The target, a BPL/LPL catalytic domain-containing protein from Microthrixaceae (possibly just one domain of it): MKPGPEATPLEESPHHGLRRWSGAPATFHAADLPTPALGSVEVWAVTSDRPTVVAGSTQRDLLDVGLAARAGLDVARRRTGGGVVVVDPQSSVWLDVVLARGDGRVSDDVGRSFDWVGSVLAGALREAGVEVAVHRGPGRWDELGRLICFAGVGPGECLDRDGRKVLGLSQRRTRDQVRFQAMAYLEVPVALTPAAIADHRLPGAGDGKPMSRQAVEAELGRRTASLGTGRTIAWWRSHLGQSLLNA

The starting design, a 67-residue minibinder: MSGEEYRLNQDEFFEYLDELAREYAEDGDWAVILSDGVRGYVRIADYLVRFRLKDSKVYVDPVLERV

In silico complex, binder last:
């Protein structure tokens, strides 16, 4: 599938606010983001112009282009880790957060590198009335959780009181840069998320047969939580983004 | 590859990645890819290197998988 017209990336400007980007998720995921000066943080508020299913960096041969087309989904791969995510222009709150390696806010312990970003975002969620806690300790990584980002739980991610995932995180760390990608949903797209996953990649159902897409949808409904109503995607991007910039 | 993993602290891990990148990548660069606080991958040019995390140590599989 050929992507639609690509939006011109926003020019970098020396300002203390959110950087804003609009266009195809595939284009943004492919981009190298500038590394800020040590001690600074760059936050990108990303607006998608199309529904897109996104595979994580290490997920090969996972998404079926024909299934994606039937579901109205563009196909992309991101350069950070984790499982499948859908970017829904009507629901997804998507931020990228970039720091220089060595910033005191982000641990060099690779296993604790999500602590800062998770804590800031959890605090911002709570300020807006969304009761969450930062997950610590062992993750939830069954077959479905490894396949679909929002079906699993890792350190630093935000869960509600029932253990449902509200906000997901992924990371790419290079010698000079740490890049986090954060996503939450006004309304989690539980039906769209498995729609483009190739049939043979769906996890086993326990009876020797693969899970149906309907069963995956039901599990996602049990494991995830939406941000709720009353605020726009733009409001959330600004609120979460400013919290990261002020931290 | 359990049993053949290199057990490294964080500084040793980054030094090991620097060595691999100098050998296998024209730009000498590597990328650690994480969303699971237990396992991850390092991308170096056309290769992936698997690792897992336990007790503040990094257990690195020395096998380079071609992408």
């Amino acid at each position: 599938m050929k992507p639609g017209p690509e939006a011109t990336p926003l020019e970098e400007s020396p300002h203390h606010g959110l950087r804003r980007w609009s266009g195809a998720p595939a284009t943004f995921h492919a981009a190298d983001l500038p590394t800020p000066a040590l001690g600074s943080v760059e936050v990108w508020a990303v607006t998608s112009d199309r529904p897109t299913v996104v595979a994580g960096s290490t997920q090969r041969d996972l998404l079926d282009v024909g299934l994606a087309a039937r579901a109205g989904l563009d196909v992309a791969r991101r350069r950070t880790g984790g499982g499948v995510v859908v970017v829904d222009p009507q629901s997804s709150v998507w931020l990228d957060v970039v720091l220089a390696r060595g910033d005191g806010r982000v641990s060099d312990d690779v296993g604790r590198s999500f602590d800062w970003v998770g804590s800031v975002l959890a605090g911002a969620l709570r300020e807006a009335g969304v009761e969450v806690a930062v997950h610590r300790g062992p993750g939830r990584w069954d077959e479905l959780g490894r396949l679909i980002c929002f079906a699993g739980v890792g350190p630093g991610e935000c869960l509600d009181r029932d253990g449902r995932k509200v906000l997901g995180l992924s990371q790419r760390r290079t010698r000079d840069q740490v890049r986090f990608q954060a996503m939450a949903y006004l309304e989690v797209p539980v039906a769209l998320t498995p729609a483009a996953i190739a049939d043979h990649r769906l996890p086993g159902a326990g009876d020797g047969k693969p899970m149906s897409r309907q069963a995956v949808e039901a599990e996602l409904g049990r494991r995830t939580a939406s941000l709720g109503t009353g605020r726009t995607i733009a409001w959330w991007r600004s609120h979460l983004g400013q919290s990261l910039l002020n931290a | 590859m359990s049993g053949e993993e290199y057990r490294l602290n964080q500084d040793e891990f980054f030094e090991y990645l620097d060595e691999l990148a100098r050998e296998y990548a024209e730009d000498g660069d590597w990328a650690v890819i994480l969303s699971d606080g237990v396992r991850g991958y390092v991308r170096i040019a056309d290769y992936l290197v698997r690792f897992r995390l336990k007790d503040s140590k990094v257990y690195v599989d020395p096998v380079l998988e071609r992408v």

The site centres on a target strand running from Gln171 to Thr174, which pairs with the binder's second strand through backbone hydrogen bonds. Several nonpolar binder side chains gather around target Val110, while binder Asp18 and Asp29 form salt bridges with target Arg175. The binder also touches target loops at Ser57, Thr58 and Trp141. Every structure and every effect on binding described here is computed, not measured.

Round 1. What does Q10H/W30E, in the binder's first helix and the loop before its second strand, do to the starting design?

Result: The variant is predicted to bind far worse. Binder Gln10 had hydrogen-bonded to the backbone of target Val110, and binder Trp30 had rested against target Arg173, Thr174 and Arg175. The variant cannot be placed reliably, so its contacts are unknown and neither edit can be singled out. The start remains the working design, the one on which new edits are made.

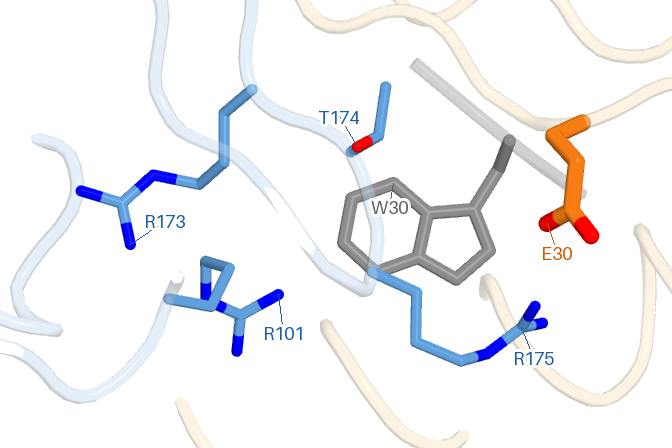
W30E is overlaid on the earlier pose, with the old side chain gray, the new one orange, and target Arg101, Arg173, Thr174 and Arg175 blue. Dashes in these pictures mark polar contacts in a single prediction; the text goes by what most predictions agree on, which may be fewer bonds.

Round 2. How does F14W/I33R, in the first helix and second strand, fare?

Result: It scores far below the working design and is dropped. Binder Phe14 had touched target Arg101, Val110 and Arg173, while binder Ile33 met target Ser57 and Thr80. No trustworthy binding arrangement emerges. The larger ring may not fit, or an arginine-rich site may repel the added positive charge.

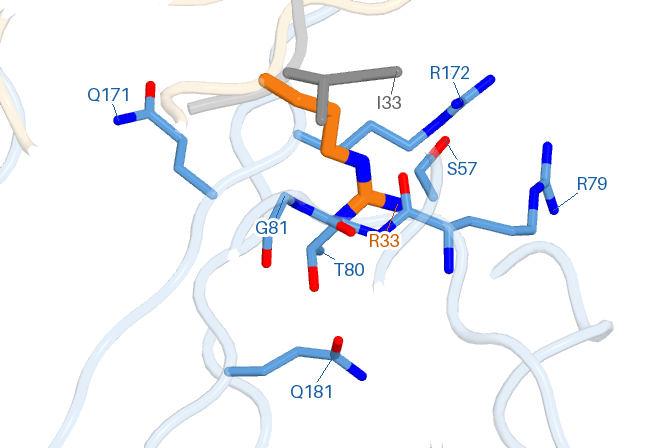
I33R is overlaid on the earlier pose, near target Ser57, Arg79, Thr80 and Arg172.

Round 3. What follows from D29E, which lengthens an acidic side chain in the loop before the second strand?

Result: The modelled interface improves, and D29E enters the working design. Both the old aspartate and the new glutamate form a salt bridge with target Arg175. The extra methylene may let the charges meet at a more comfortable distance or angle.

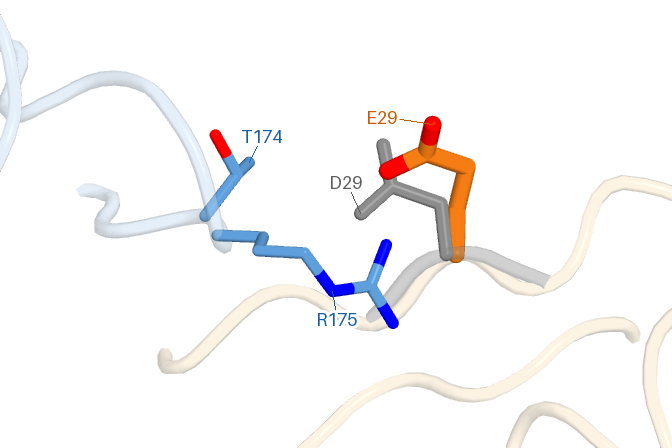
D29E is shown with target Thr174 and Arg175.

Round 4. What happens with F13D/E29I, which adds a charge to the first helix and removes one from the loop?

Result: A large predicted loss rules the pair out. Binder Phe13 had leaned on target Val110, and binder Glu29 had paired with target Arg175. Aspartate is a poor partner for valine, and isoleucine cannot form a salt bridge, but the variant's placement is too uncertain to confirm either explanation.

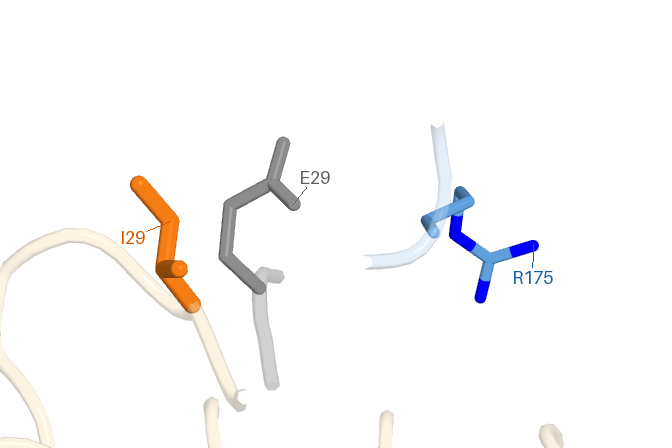
E29I is shown with target Arg175.

Round 5. How does A21V, a small increase in bulk on the first helix, compare?

Result: Predicted affinity is far lower, so binder Ala21 stays. Either side chain only grazes target Arg175. Elsewhere, however, binder Glu29 loses its salt bridge to that arginine, and binder Gln10 loses contact with target Asp108. The branched valine may disturb how the helix sits against the rest of the binder.

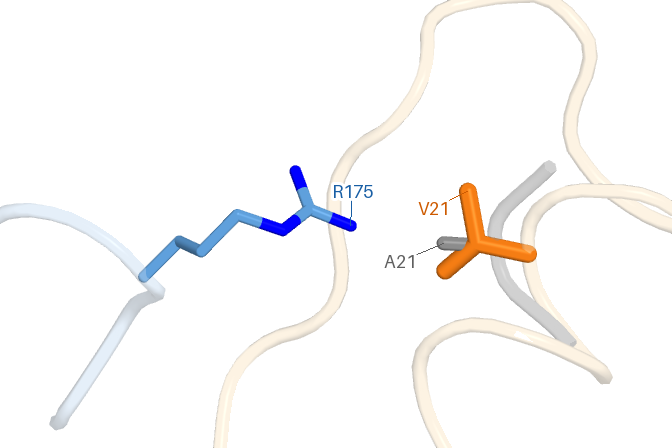
A21V appears beside target Arg175.

Round 6. What is the effect of D18P/D36L, in the first helix and the loop after the second strand?

Result: The variant is predicted to bind worse and is set aside. Proline gives up the salt bridge from binder Asp18 to target Arg175 and may strain the helix. Binder Leu36 retains contact with target Trp141 and reaches target Gly152, Val153 and Gly154, but lacks the aspartate's salt bridge to target Arg146. The added packing apparently does not make up for the losses.

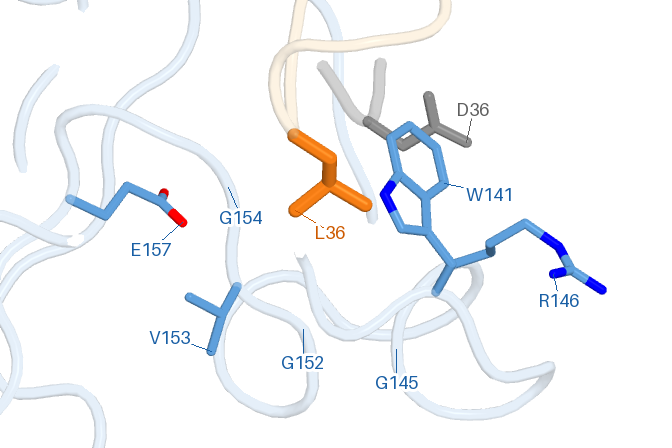
D36L is shown among target Trp141, Arg146, Gly152, Val153 and Gly154.

Round 7. What comes of Q10F/F14Y, on neighbouring turns of the first helix?

Result: This is a predicted gain, and both edits are carried forward. Binder Phe10 forgoes glutamine's hydrogen bond and lies against target Asp108, Asp109 and Val110. Binder Tyr14 keeps a ring against target Asp108 and Arg173, adding hydrogen bonds to the former's backbone and to the latter. These contacts may outweigh the packing that binder positions 13, 14 and 51 lose with target Val110, though each edit's share is unknown.

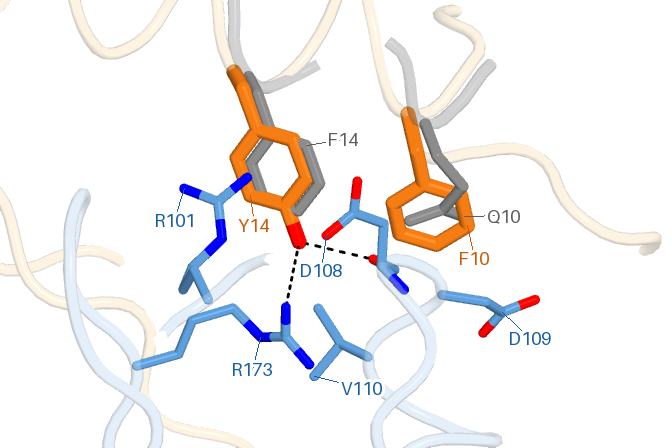
Q10F/F14Y is shown with target Arg101, Asp108, Asp109, Val110 and Arg173.

Round 8. How does S35V/V67I, just after the second strand and at the C-terminus, perform?

Result: Predicted affinity is about the same, and the working design stands. Binder position 35 remains only lightly in touch with the target around Gly82, as does binder position 67 at target Arg60. Binder Leu34 loses its contact with target Phe114, with no clear net effect.

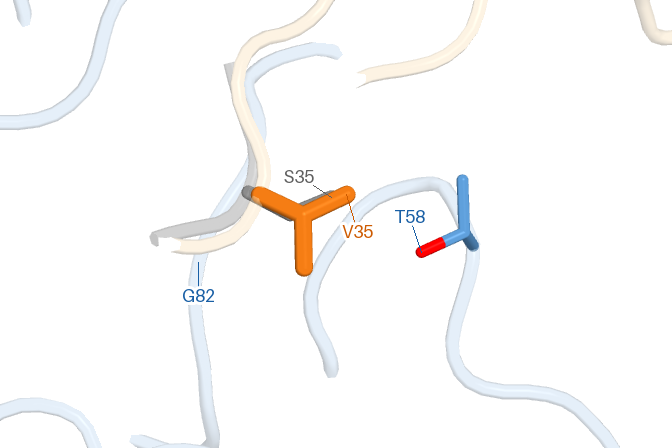
S35V appears with target Thr58 and Gly82.

Round 9. What does L17A/V67D do, trimming a first-helix side chain and making the terminal residue acidic?

Result: The variant is predicted to bind better and becomes the working design. Where valine only brushed target Arg60, binder Asp67 forms a salt bridge with target Arg77. Binder Arg43 also gains hydrogen bonds to target Ser57. The new charge pair is a plausible cause, but L17A could contribute indirectly, although neither residue there holds a lasting target contact.

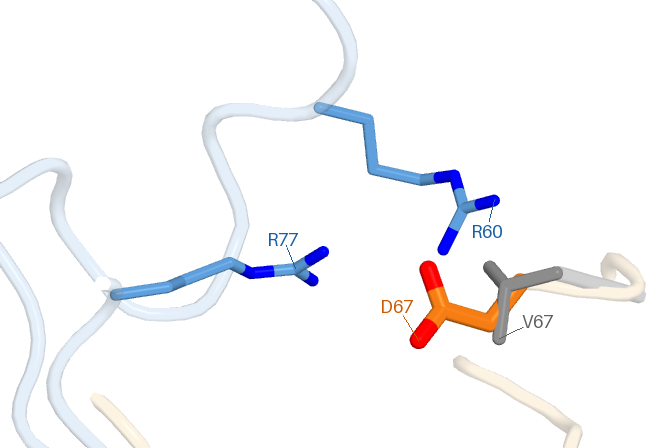
V67D is shown with target Arg60 and Arg77.

Round 10. What happens when Y14R replaces a ring on the first helix with a flexible, positive side chain?

Result: The modelled interface deteriorates sharply, and binder Tyr14 is kept. Its ring had fitted against target Asp108 and Arg173, with a hydrogen bond to the Asp108 backbone. The new arginine finds no stable partner, perhaps because target Arg101 and Arg173 repel it. An aromatic side chain seems to suit this spot.

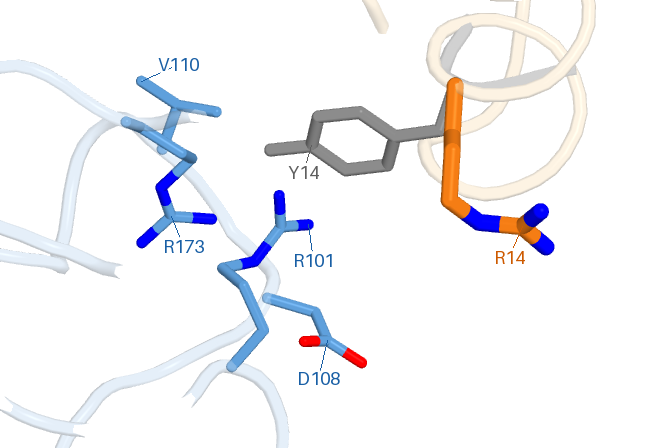
Y14R is shown with target Arg101, Asp108, Val110 and Arg173.

Round 11. How does G28D/V32Q, in the second strand and the loop leading into it, turn out?

Result: Predicted affinity is much lower, and neither edit is kept. Binder Val32 had touched target Val110 and paired its backbone with target Arg173, whereas glutamine engages target Ser113 and Gln171. Binder Asp28 forms a salt bridge with target Arg175, but binder Glu29 loses its own. The whole binder shifts, suggesting that the new polar contacts come at the expense of the strand pairing.

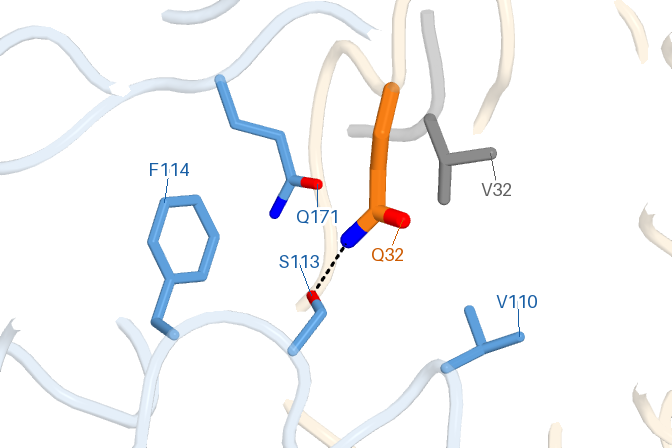
V32Q is shown near target Val110, Ser113, Phe114 and Gln171, with the old binder overlaid on the new pose.

Round 12. What follows from R43Q/D67E, in the third strand and at the C-terminus?

Result: It scores about level with the working design and is not adopted. Binder Gln43 trades hydrogen bonds to target Ser57 for one to target Arg172 and removes a positive charge near target Arg77. Binder Glu67 forms salt bridges with both target Arg60 and Arg77. Gains and losses may cancel.

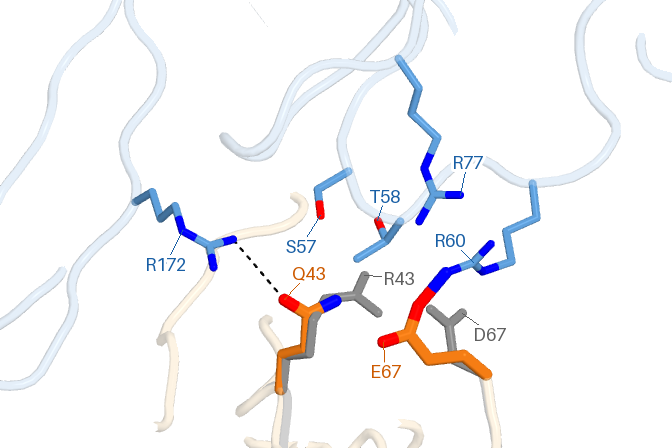
R43Q/D67E is shown with target Ser57, Thr58, Arg60, Arg77 and Arg172.

Round 13. What is the effect of D18E/D36F, in the first helix and the loop after the second strand?

Result: Predicted binding is essentially unchanged, so both aspartates stay. Binder Glu18 preserves the salt bridge to target Arg175. Binder Phe36 rests against target Trp141 and Arg146, which may compensate for losing a hydrogen bond to the first and a salt bridge to the second.

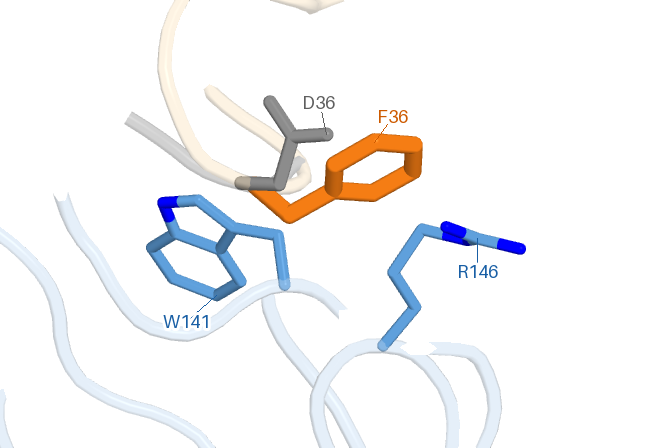
D36F appears with target Trp141 and Arg146.

Round 14. How does D18Q/L48T, in the first helix and fourth strand, compare?

Result: It scores below the working design and is discarded. Neutral binder Gln18 only skims target Arg175, and binder Thr48 loses leucine's faint contact with target Thr58. The salt bridges from binder Glu29 and Asp67 also disappear. Together with rounds 6 and 13, this suggests that position 18 benefits from an acid, although it is not edited alone in any of them.

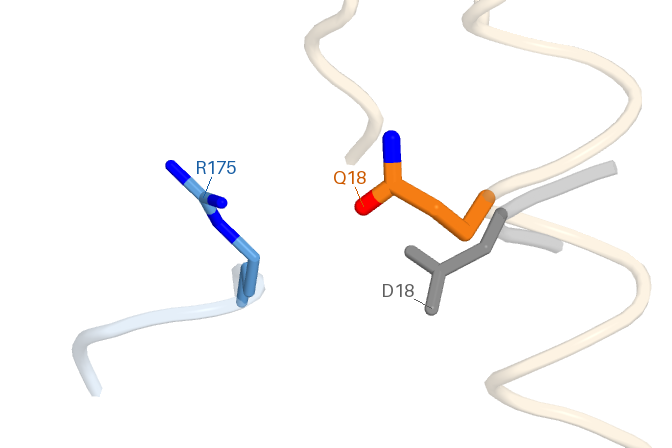
D18Q is shown with target Arg175.

Round 15. What comes of G28W/Y41L, in the loop before the second strand and in the third strand?

Result: The predicted loss is large, and the working design stands. Binder Gly28 had made a backbone hydrogen bond to target Arg175, while tryptophan makes no lasting contact. Binder Leu41 still meets target Thr58, as tyrosine did, but binder Tyr14 loses its packing against target Asp108. As in round 11, the loop may need glycine's flexibility, though a second edit clouds both comparisons.

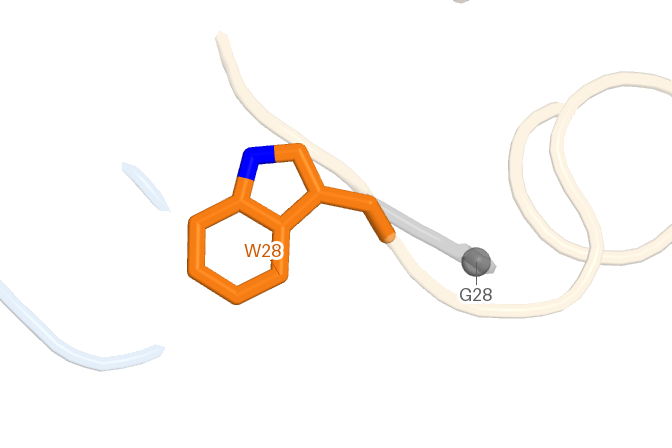
G28W is shown with the old binder overlaid on the new pose and no target residue near enough to draw.

Round 16. What does F51L, a smaller nonpolar side chain in the fourth strand, do?

Result: The variant is predicted to bind far worse, so binder Phe51 stays. Neither side chain consistently touches the target here, so the contacts do not explain the outcome. The ring may support the binder's own fold.

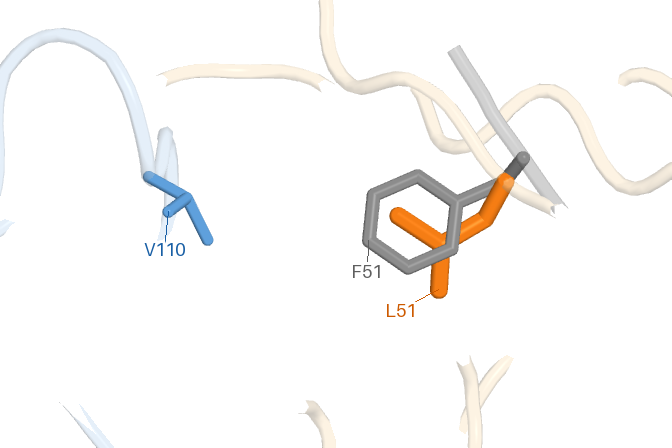
F51L is shown with target Val110.

Round 17. How does S35N, just after the second strand, fare?

Result: Predicted affinity hardly moves, and serine is retained. Binder Ser35 only brushes target Thr58 and Gly82, whereas asparagine hydrogen-bonds to that threonine. The new bond may be worth little more than the bonds to water it replaces.

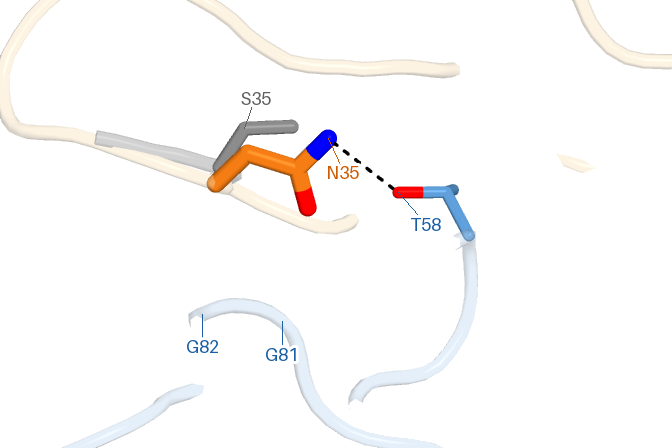
S35N appears with target Thr58, Gly81 and Gly82.

Round 18. What happens with Y14F/L34K, in the first helix and second strand?

Result: The modelled interface deteriorates greatly, and both edits are dropped. Binder Phe14 keeps the ring contacts but loses the hydrogen bond to target Asp108. Binder Leu34 had nestled against target Val110 and Phe114; lysine still touches the valine and bonds to its backbone, but leaves the phenylalanine. A charge in this nonpolar patch is probably costly, though the missing hydroxyl may also matter.

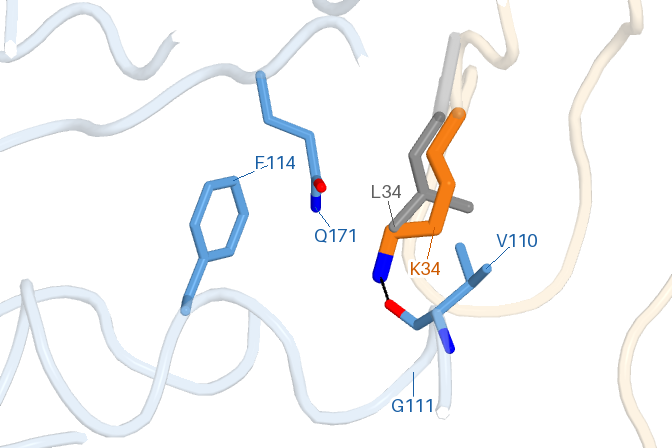
L34K is shown with target Val110, Gly111, Phe114 and Gln171.

The best design overall is the working design from round 9, which carries Q10F/F14Y/L17A/D29E/V67D. It is predicted to bind far better than the start, and its interface is modelled with confidence.

Its sequence: MSGEEYRLNFDEFYEYADELAREYAEDGEWAVILSDGVRGYVRIADYLVRFRLKDSKVYVDPVLERD

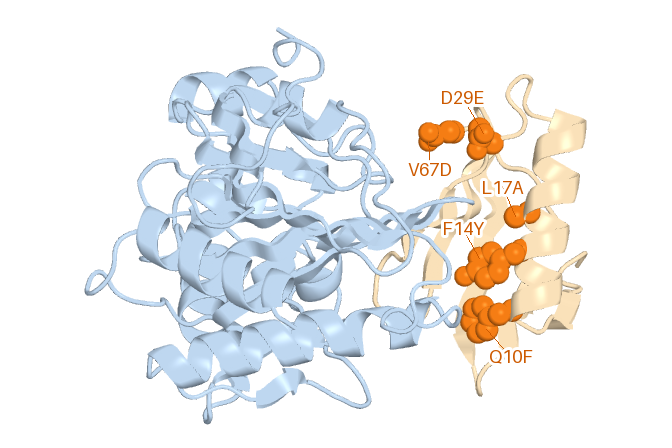
The final complex has the target in pale blue, the binder in pale orange, and side chains that differ from the start as orange spheres.

The predictions favor a binder whose second strand pairs with the target backbone at Arg173 and stays nonpolar, with binder Val32 and Leu34 covering the target's Val110 and Phe114 patch and binder Ile33 against target Ser57. On the first helix, they favor aromatic Phe10 and Tyr14, both lying against target Asp108.

They also favor acids facing the target's arginines: binder positions 18 and 29 for target Arg175, with glutamate preferred at 29, and binder position 67 for target Arg77. Binder Gly28 and Trp30 complete the contacts around target Arg175, although the evidence for keeping them comes from paired edits. Binder positions 35, 36 and 43 appear more tolerant.

The predictions argue against arginine at binder position 14 and, less directly, against polar or charged replacements in the second strand or removing the acids near target Arg175. They also favor leaving binder Ala21 and Phe51 alone, since even a conservative edit at either brings a large predicted loss despite little direct contact with the target.